The target is a YciI family protein from Bacillaceae, or possibly one domain of it. The site lies mostly on its helices and mixes leucine, isoleucine and aromatic side chains with glutamates and glutamines.

Target sequence: MAYFAAILEMKQKELNDLYRPQHLEFLKQLEKEGKVYKKGPFLDGSGGLVIYIADNYDEAKLLAEQDPYIIYGVRSLDLRQWGIV

The starting design is a 94-residue minibinder: DDEEKIKEIEEEFLELVKELAEEDFPDLEKAKDKKELRRVVREYLREMRKIHKEFQRKLKALDSSRARKALAKMADVFGGLHLGVLKLYRARLR

Predicted complex (target, then binder):
């Protein structure tokens, strides 16, 4: 079990509101499954952060790529393993 | 006319979503191990992104309030199917 930081940088701001309900429902479902540790927007409006819980990078990437924001190209994905202490 | 173009785009989108569902749902059910299951889901995600990118491009080029409403309708349809497929995938991994 490890932690992975998904930095979601805004790419198509005009589509963000359109896909926000689906993004939030996606995260809600993963939280119920114990796969999201914390999440939230960057307050400057540049995007957001989701901390995934997964066994390895490949699994974390597959979870992160299921995000409607990533699928629909609203935001780009920068995924890094995070050494939470 | 934008209305006729939008209707044609919507019909093409729904046809491709139907084809994707008919192709990928059986593959998800038939996957024998986690490696095959992940491969099937990665291909599904690739195809979904391709379809969305093309239809977003077509509708945004029309630059109208009606095209924006069509984009919202497609997002709702795709979102329901997408969440369902991925829920099945994650259940299979447990």
């Amino acid at each position: 079990m490890a932690y992975f930081a998904a930095i979601l940088e805004m790419k198509q701001k005009e589509l963000n509101d359109l896909y926000r309900p689906q993004h939030l429902e996606f995260l809600k479902q993963l939280e119920k499954e114990g796969k999201v540790y914390k999440k939230g927007p960057f307050l400057d409006g540049s995007g957001g952060l989701v901390i995934y819980i997964a066994d390895n990078y490949d699994e974390a990437k597959l979870l992160a790529e299921q995000d409607p924001y990533i699928i629909y190209g609203v935001r780009s994905l920068d995924l890094r393993q995070w050494g939470i202490v | 006319d934008d209305e006729e173009k939008i209707k044609e785009i919507e019909e093409e989108f729904l046809e491709l979503v139907k084809e994707l569902a008919e192709e990928d749902f059986p593959d998800l059910e038939k996957a024998k191990d986690k490696k095959e299951l992940r491969r099937v889901v990665r291909e599904y995600l690739r195809e979904m992104r391709k379809i969305h990118k093309e239809f977003q491009r077509k509708l945004k080029a029309l630059d109208s309030s009606r095209a924006r409403k069509a984009l919202a309708k497609m997002a709702d349809v795709f979102g329901g199917l997408h969440l369902g497929v991925l829920k099945l995938y994650r259940a299979r991994l447990r």

The binder meets the site with its second and third helices. Each step makes one or more substitutions in the parent, the best design so far. All structures and binding effects here are inferred by computation, not measured.

What happens when the binder takes L45H, R49H and A75W together?

The design ranks far worse. In the parent, L45 and R49 rest on the target's I71, and A75 sits against the target's L18 and Y19. The variant cannot be placed reliably, so its contacts are unknown. Crowding by tryptophan is one possible cause.

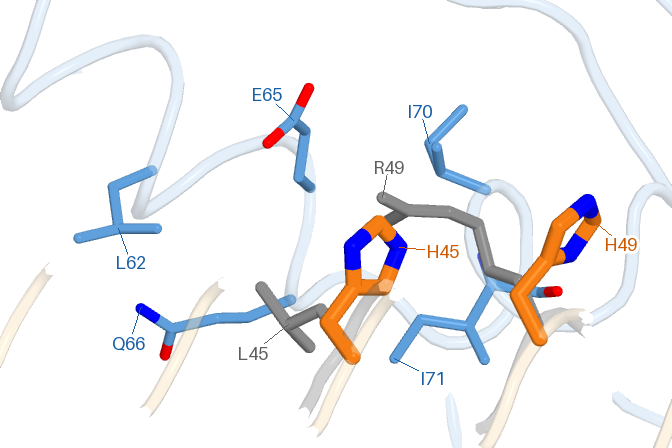
L45H and R49H are laid onto the parent's pose near target L62, E65, Q66, I70 and I71, with old side chains gray, new ones orange and target residues blue. Each close-up shows one of several predicted models, with close polar atoms joined by dashes; the discussion ignores those that don't recur across predictions.

How do L45M, L86Y and R94K fare?

Together they are expected to hurt. The parent's L45 and L86 both touch the target's Q66, while R94, in the binder's tail, reaches the target's E33. No dependable binding arrangement emerges for the variant, so contacts cannot explain the decline.

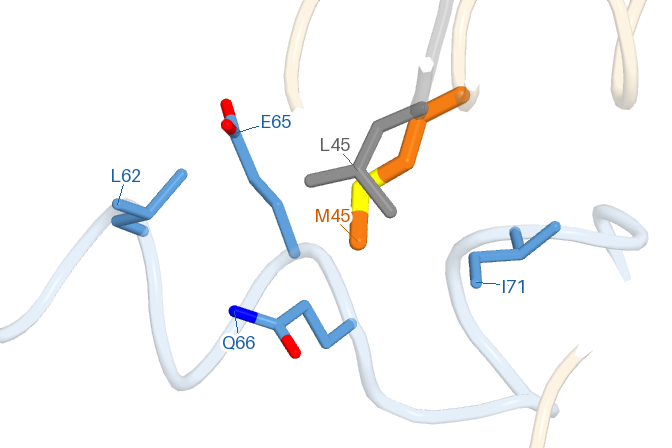
L45M is shown beside target L62, E65, Q66 and I71.

What do D76E, Y89F and R90K do on the third helix?

They are predicted to be harmful. R90 forms hydrogen bonds to the target's Q29 and Q66 and a salt bridge to its E33. Lysine still lies against target L30 and E33 but makes none of those bonds, perhaps because it lacks arginine's broad, branched tip. F89 adds target L63 to its contact with L62, and position 76 still only grazes target Q22. The lost bonds are a plausible cause, though not an isolated one.

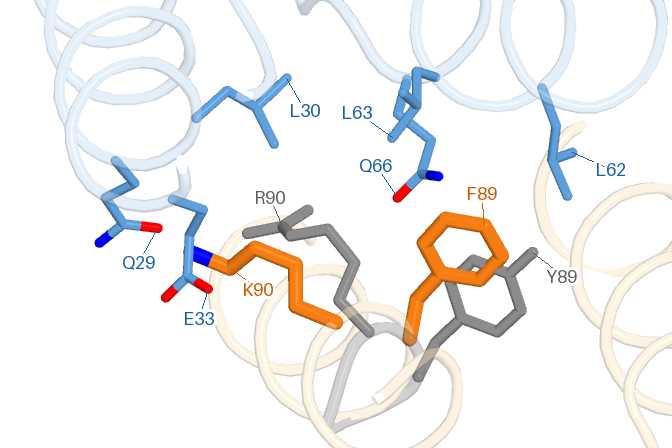
R90K and Y89F appear with target Q29, L30, E33, L62, L63 and Q66.

What comes of combining L86V, Y89F and A91E?

This design ranks better and becomes the parent. The smaller valine keeps leucine's contact with target Q66, F89 gives up tyrosine's contact with target L62, and position 91 has no lasting contact before or after. Elsewhere, binder A72 gains target L18. These contacts do not clearly explain the improvement, which belongs to the substitutions as a group.

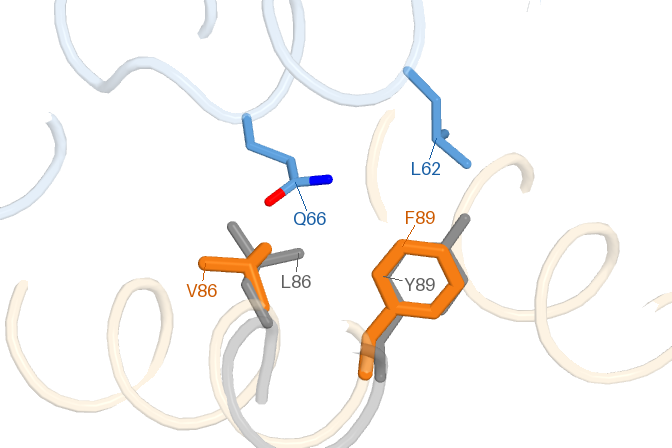
L86V and Y89F are drawn with target L62 and Q66.

How does the parent respond to Q56L, F78L and V86W?

The combination is expected to hurt greatly. L56 trades a hydrogen bond to the backbone of target Y72 for contact with target L15, and L78 settles against Y72. Where valine touched target Q66, W86 also reaches F26, L30 and L63. Despite this added packing, binder R38 loses its salt bridge and K60 its hydrogen bond, which may contribute to the drop.

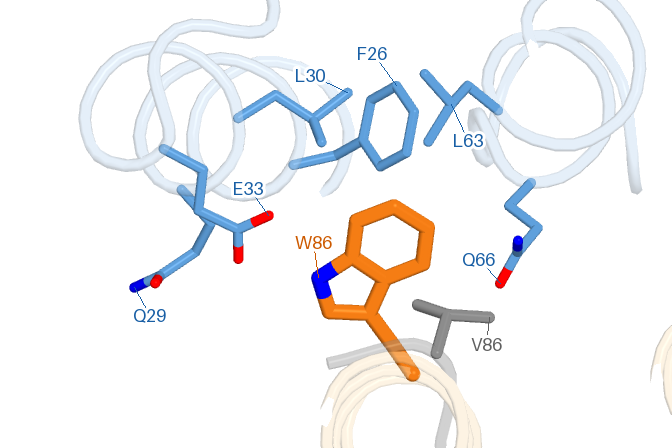
V86W is shown among target F26, Q29, L30, E33, L63 and Q66.

What about K60M, F89Y and R94K?

They rank far worse. Methionine cannot reproduce K60's hydrogen bond to target Q12, while the parent's F89 and R94 have little contact to lose. That makes position 60 a suspect, but the variant's placement is too uncertain to confirm it.

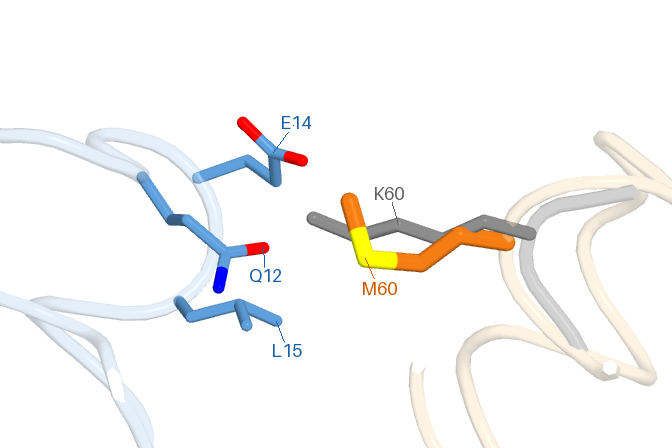
K60M is laid onto the parent's pose near target Q12, E14 and L15.

Where do R38Y, R49K and K87F lead?

They are expected to help greatly, and all three are carried forward. K87 only brushed target Q29 and E33, whereas F87 lies against E25, F26 and Q29. Y38 keeps contact with target L62 without arginine's salt bridge to E59, and K49 stays on target I71. Binder M48 also gains target Y72, and H52 gains a hydrogen bond and packing with target Y19. A ring covering the nonpolar surface around F26 is an appealing explanation, though this step does not isolate it.

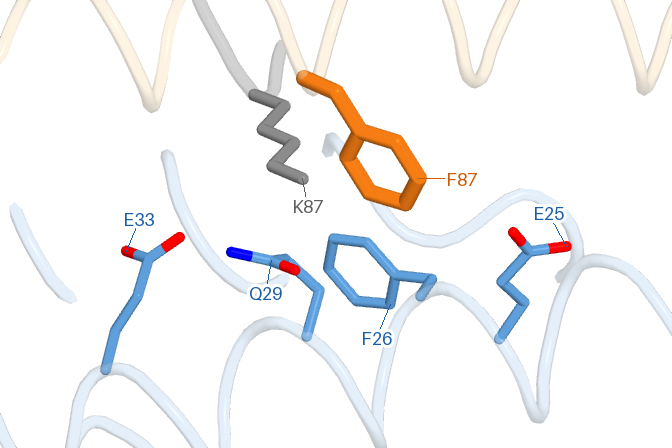
K87F appears beside target E25, F26, Q29 and E33.

What does K49Y do alone?

It is predicted to be very harmful. Both side chains rest on target I71, so the direct contact does not explain the result. Among other shifts, binder F78 loses target Y19. A rigid ring may fit here less well than a flexible lysine and unsettle nearby packing.

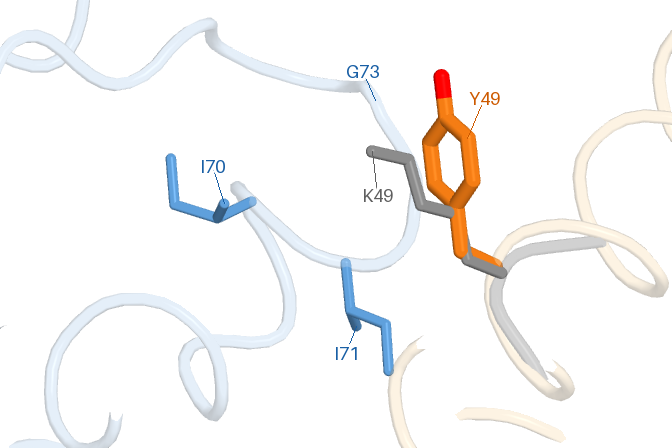
K49Y is drawn with target I70, I71 and G73.

How do K49G, L71P and V86A compare with the parent?

The variant ranks far worse. G49 nearly loses target I71, P71 keeps target L18 but not L15, and A86 leaves target F26 and scarcely reaches Q66. New polar contacts elsewhere apparently do not make up for the thinner packing. Glycine and proline also tend to destabilize helices.

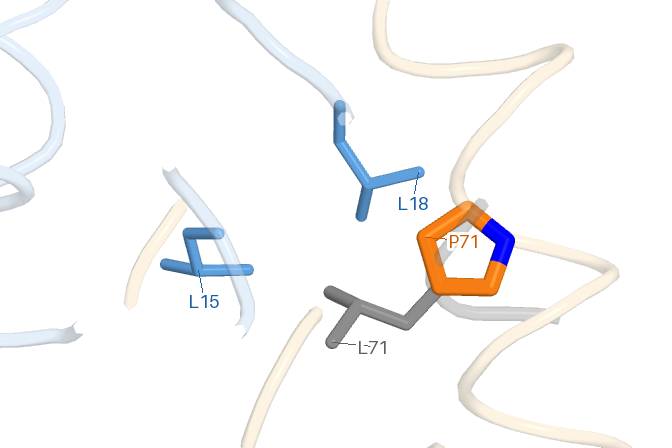
Binder substitution L71P is shown with target L15 and L18.

What follows from Q56K, A75L and V86W?

This set is expected to hurt badly. In the parent, Q56 bonds to target Q12, A75 fits against target L18 and Y19, and V86 meets target F26 and Q66. Larger side chains at 75 and 86 could hold the helix away from the surface, but there is no trustworthy model of the complex to show it.

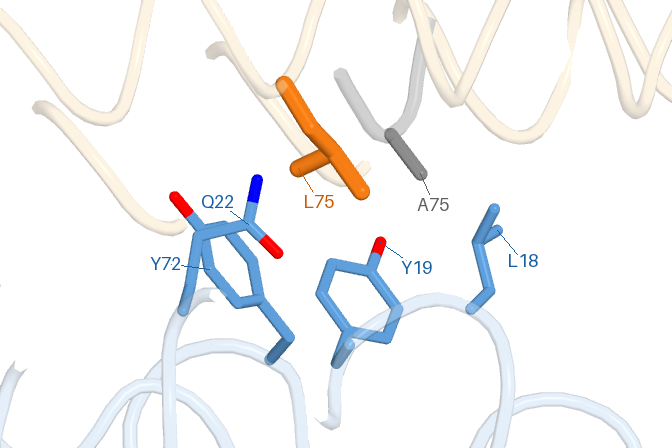
A75L appears with target L18, Y19, Q22 and Y72.

What is the effect of V41L, R42E and F87Y?

The design ranks worse. Position 41 shifts from target L62 to Q66, while position 42 stays on L62. Y87 loses phenylalanine's packing and only skims target Q29 and E33, suggesting that a hydroxyl suits this patch poorly. Binder M48 and K49 also come off target I71, so the cause may be shared.

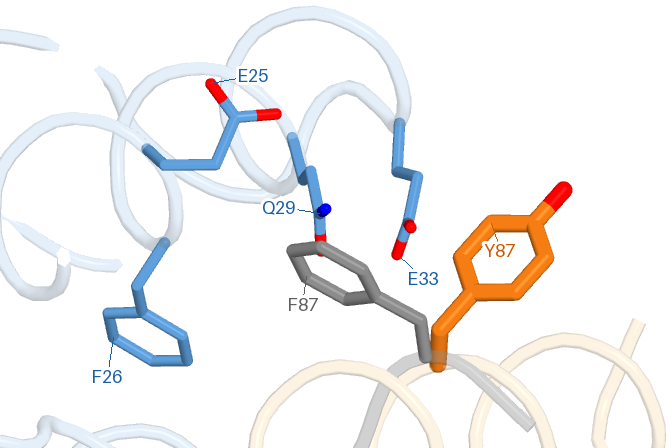
F87Y is drawn beside target E25, F26, Q29 and E33.

How do L45Q, K49M and R90W turn out?

They are predicted to be strongly harmful. Q45 keeps target E65 but loses Q66, and M49 remains on target I71. W90 touches target K35 and L63 in place of arginine's salt bridge to E33. Losing that charge pair and making position 45 polar could both matter.

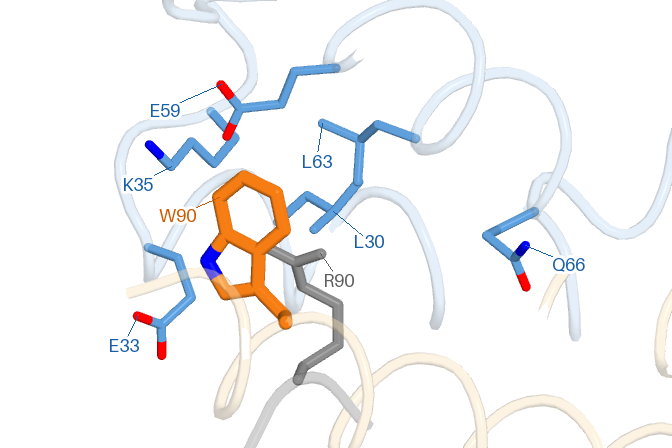
R90W is shown among target L30, E33, K35, E59, L63 and Q66.

What happens with L45M, R68S and G79P?

The result ranks far worse, with no reliable placement on the target. The parent's L45 lies on target E65 and Q66, R68 grazes target E14, and G79 lightly touches target Y19, Q22 and Y72. Proline may distort the third helix at that spot, although the other substitutions cannot be cleared.

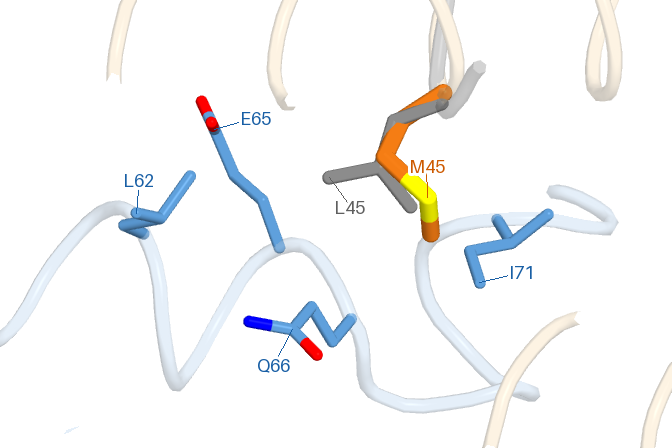
L45M appears with target L62, E65, Q66 and I71.

What does D24S do on the binder's first helix?

It is predicted to be helpful and joins the parent. Neither aspartate nor serine makes lasting contact with the target, so the interface offers no explanation. An effect within the binder itself is possible.

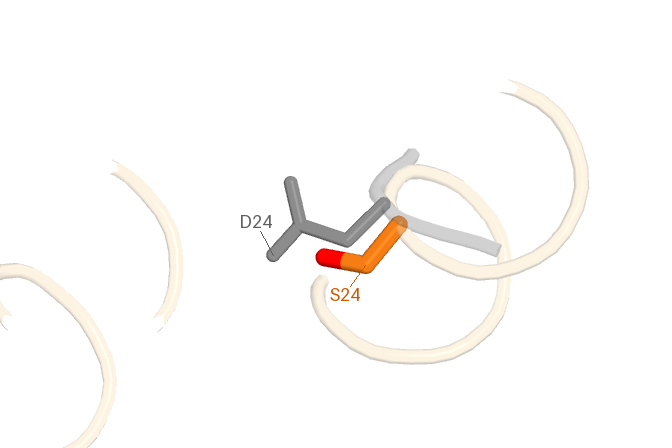
D24S is shown with no target residue close enough to draw.

How does the design fare with L59F, V86W and R94Q?

It ranks far worse. W86 moves from valine's partners, target F26 and Q66, to Q29, L30 and E33. Q94 loses the salt bridge to target E33, and binder position 59 remains out of contact. Farther along the third helix, packing with target L15, L18 and Y19 thins, suggesting that the helix sits differently.

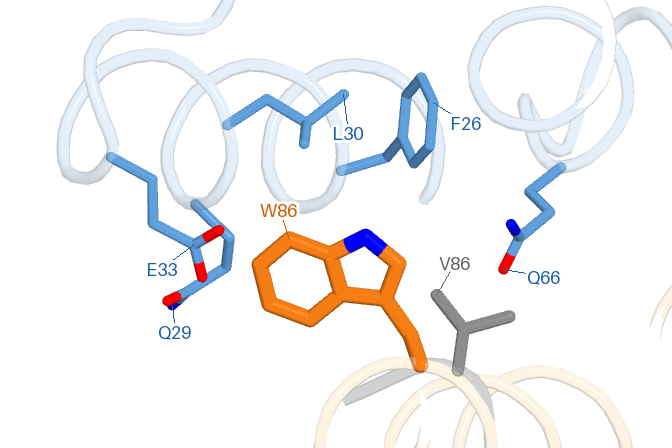
V86W is drawn with target F26, Q29, L30, E33 and Q66.

And what does V86W do by itself?

It is expected to hurt greatly. Tryptophan keeps target Q66 and exchanges F26 for L30 and L63. Meanwhile, binder M48, L71 and A72 lose their respective contacts with target Y72, L15 and L18. The likely lesson is that a bulky ring here finds local contacts at the expense of the wider fit, which agrees with every step containing W86.

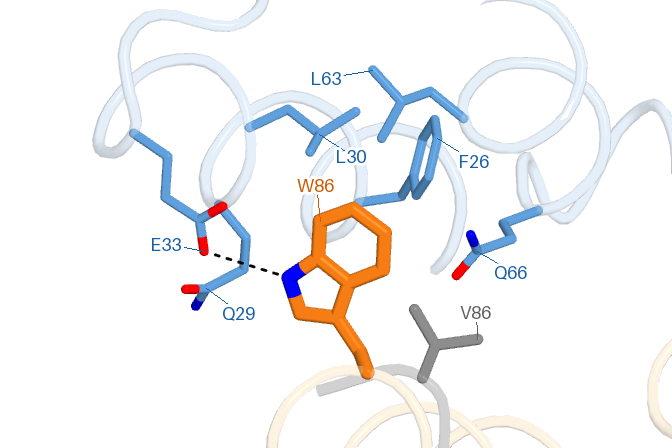
V86W appears among target F26, Q29, L30, E33, L63 and Q66.

What changes with Q56L, L71I and R94Q?

Together they are predicted to be harmless, ranking about level with the parent, which is retained. L56 swaps a hydrogen bond to target Q12 for packing on L15, and the binder's I71 touches target L15 and L18 more lightly than leucine did. Q94 replaces the salt bridge to target E33 with a hydrogen bond, while binder K60 gains a salt bridge to target E14. The gains and losses may cancel.

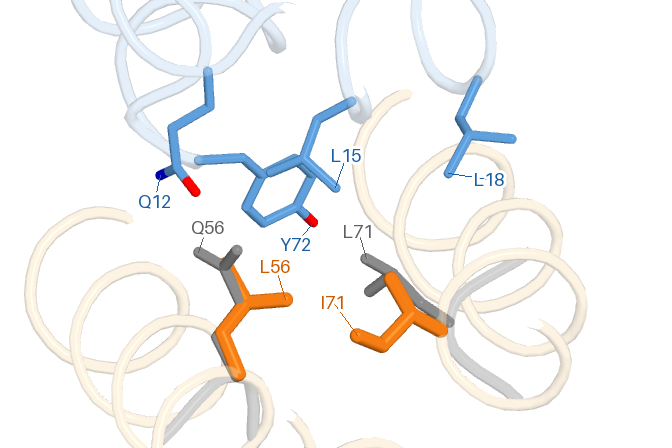
Q56L and L71I are shown with target Q12, L15, L18 and Y72.

The best design overall carries D24S, R38Y, R49K, L86V, K87F, Y89F and A91E. It ranks far better than the start, and its interface is predicted with confidence.

Final sequence: DDEEKIKEIEEEFLELVKELAEESFPDLEKAKDKKELYRVVREYLREMKKIHKEFQRKLKALDSSRARKALAKMADVFGGLHLGVVFLFRERLR

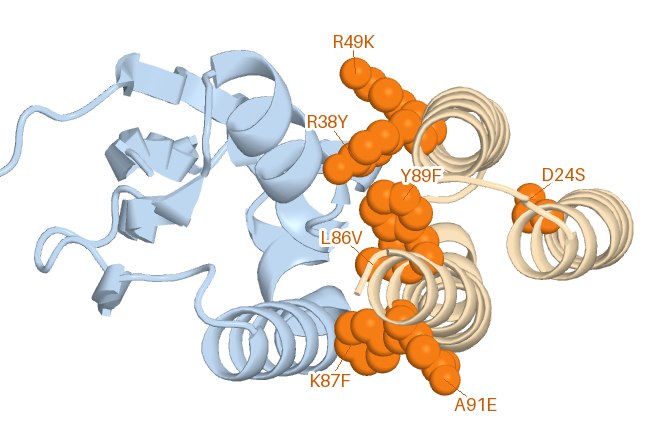
The whole final complex shows the target in pale blue and the binder in pale orange, with side chains that differ from the start as orange spheres.

What does this target want from a binder?

The predictions favor two intact helices with largely nonpolar packing. On the binder's second helix, Y38, V41 and R42 cover target L62, while L45, M48 and a flexible K49 surround target I71. H52 and Q56 supply hydrogen bonds to target Y19 and Q12.

On the third helix, L71, the small A72 and A75, and the aromatic F78 cover target L15, L18, Y19 and Y72. H82 bonds to the backbone of target Q66, and L83 rests on target Q22 and E25. Around target F26, the favored pairing is a compact valine at 86 with phenylalanine at 87, although each arrived alongside other substitutions. Arginines at 90 and 94 pair with target E33, with 90 appearing the less replaceable.

The clearest things to avoid are tryptophan at 86 and tyrosine at 49, each predicted to be very harmful alone. Combined steps argue more tentatively against enlarging A75, replacing L45 or R90, adding a hydroxyl to F87, or introducing proline or glycine into the contacting helices.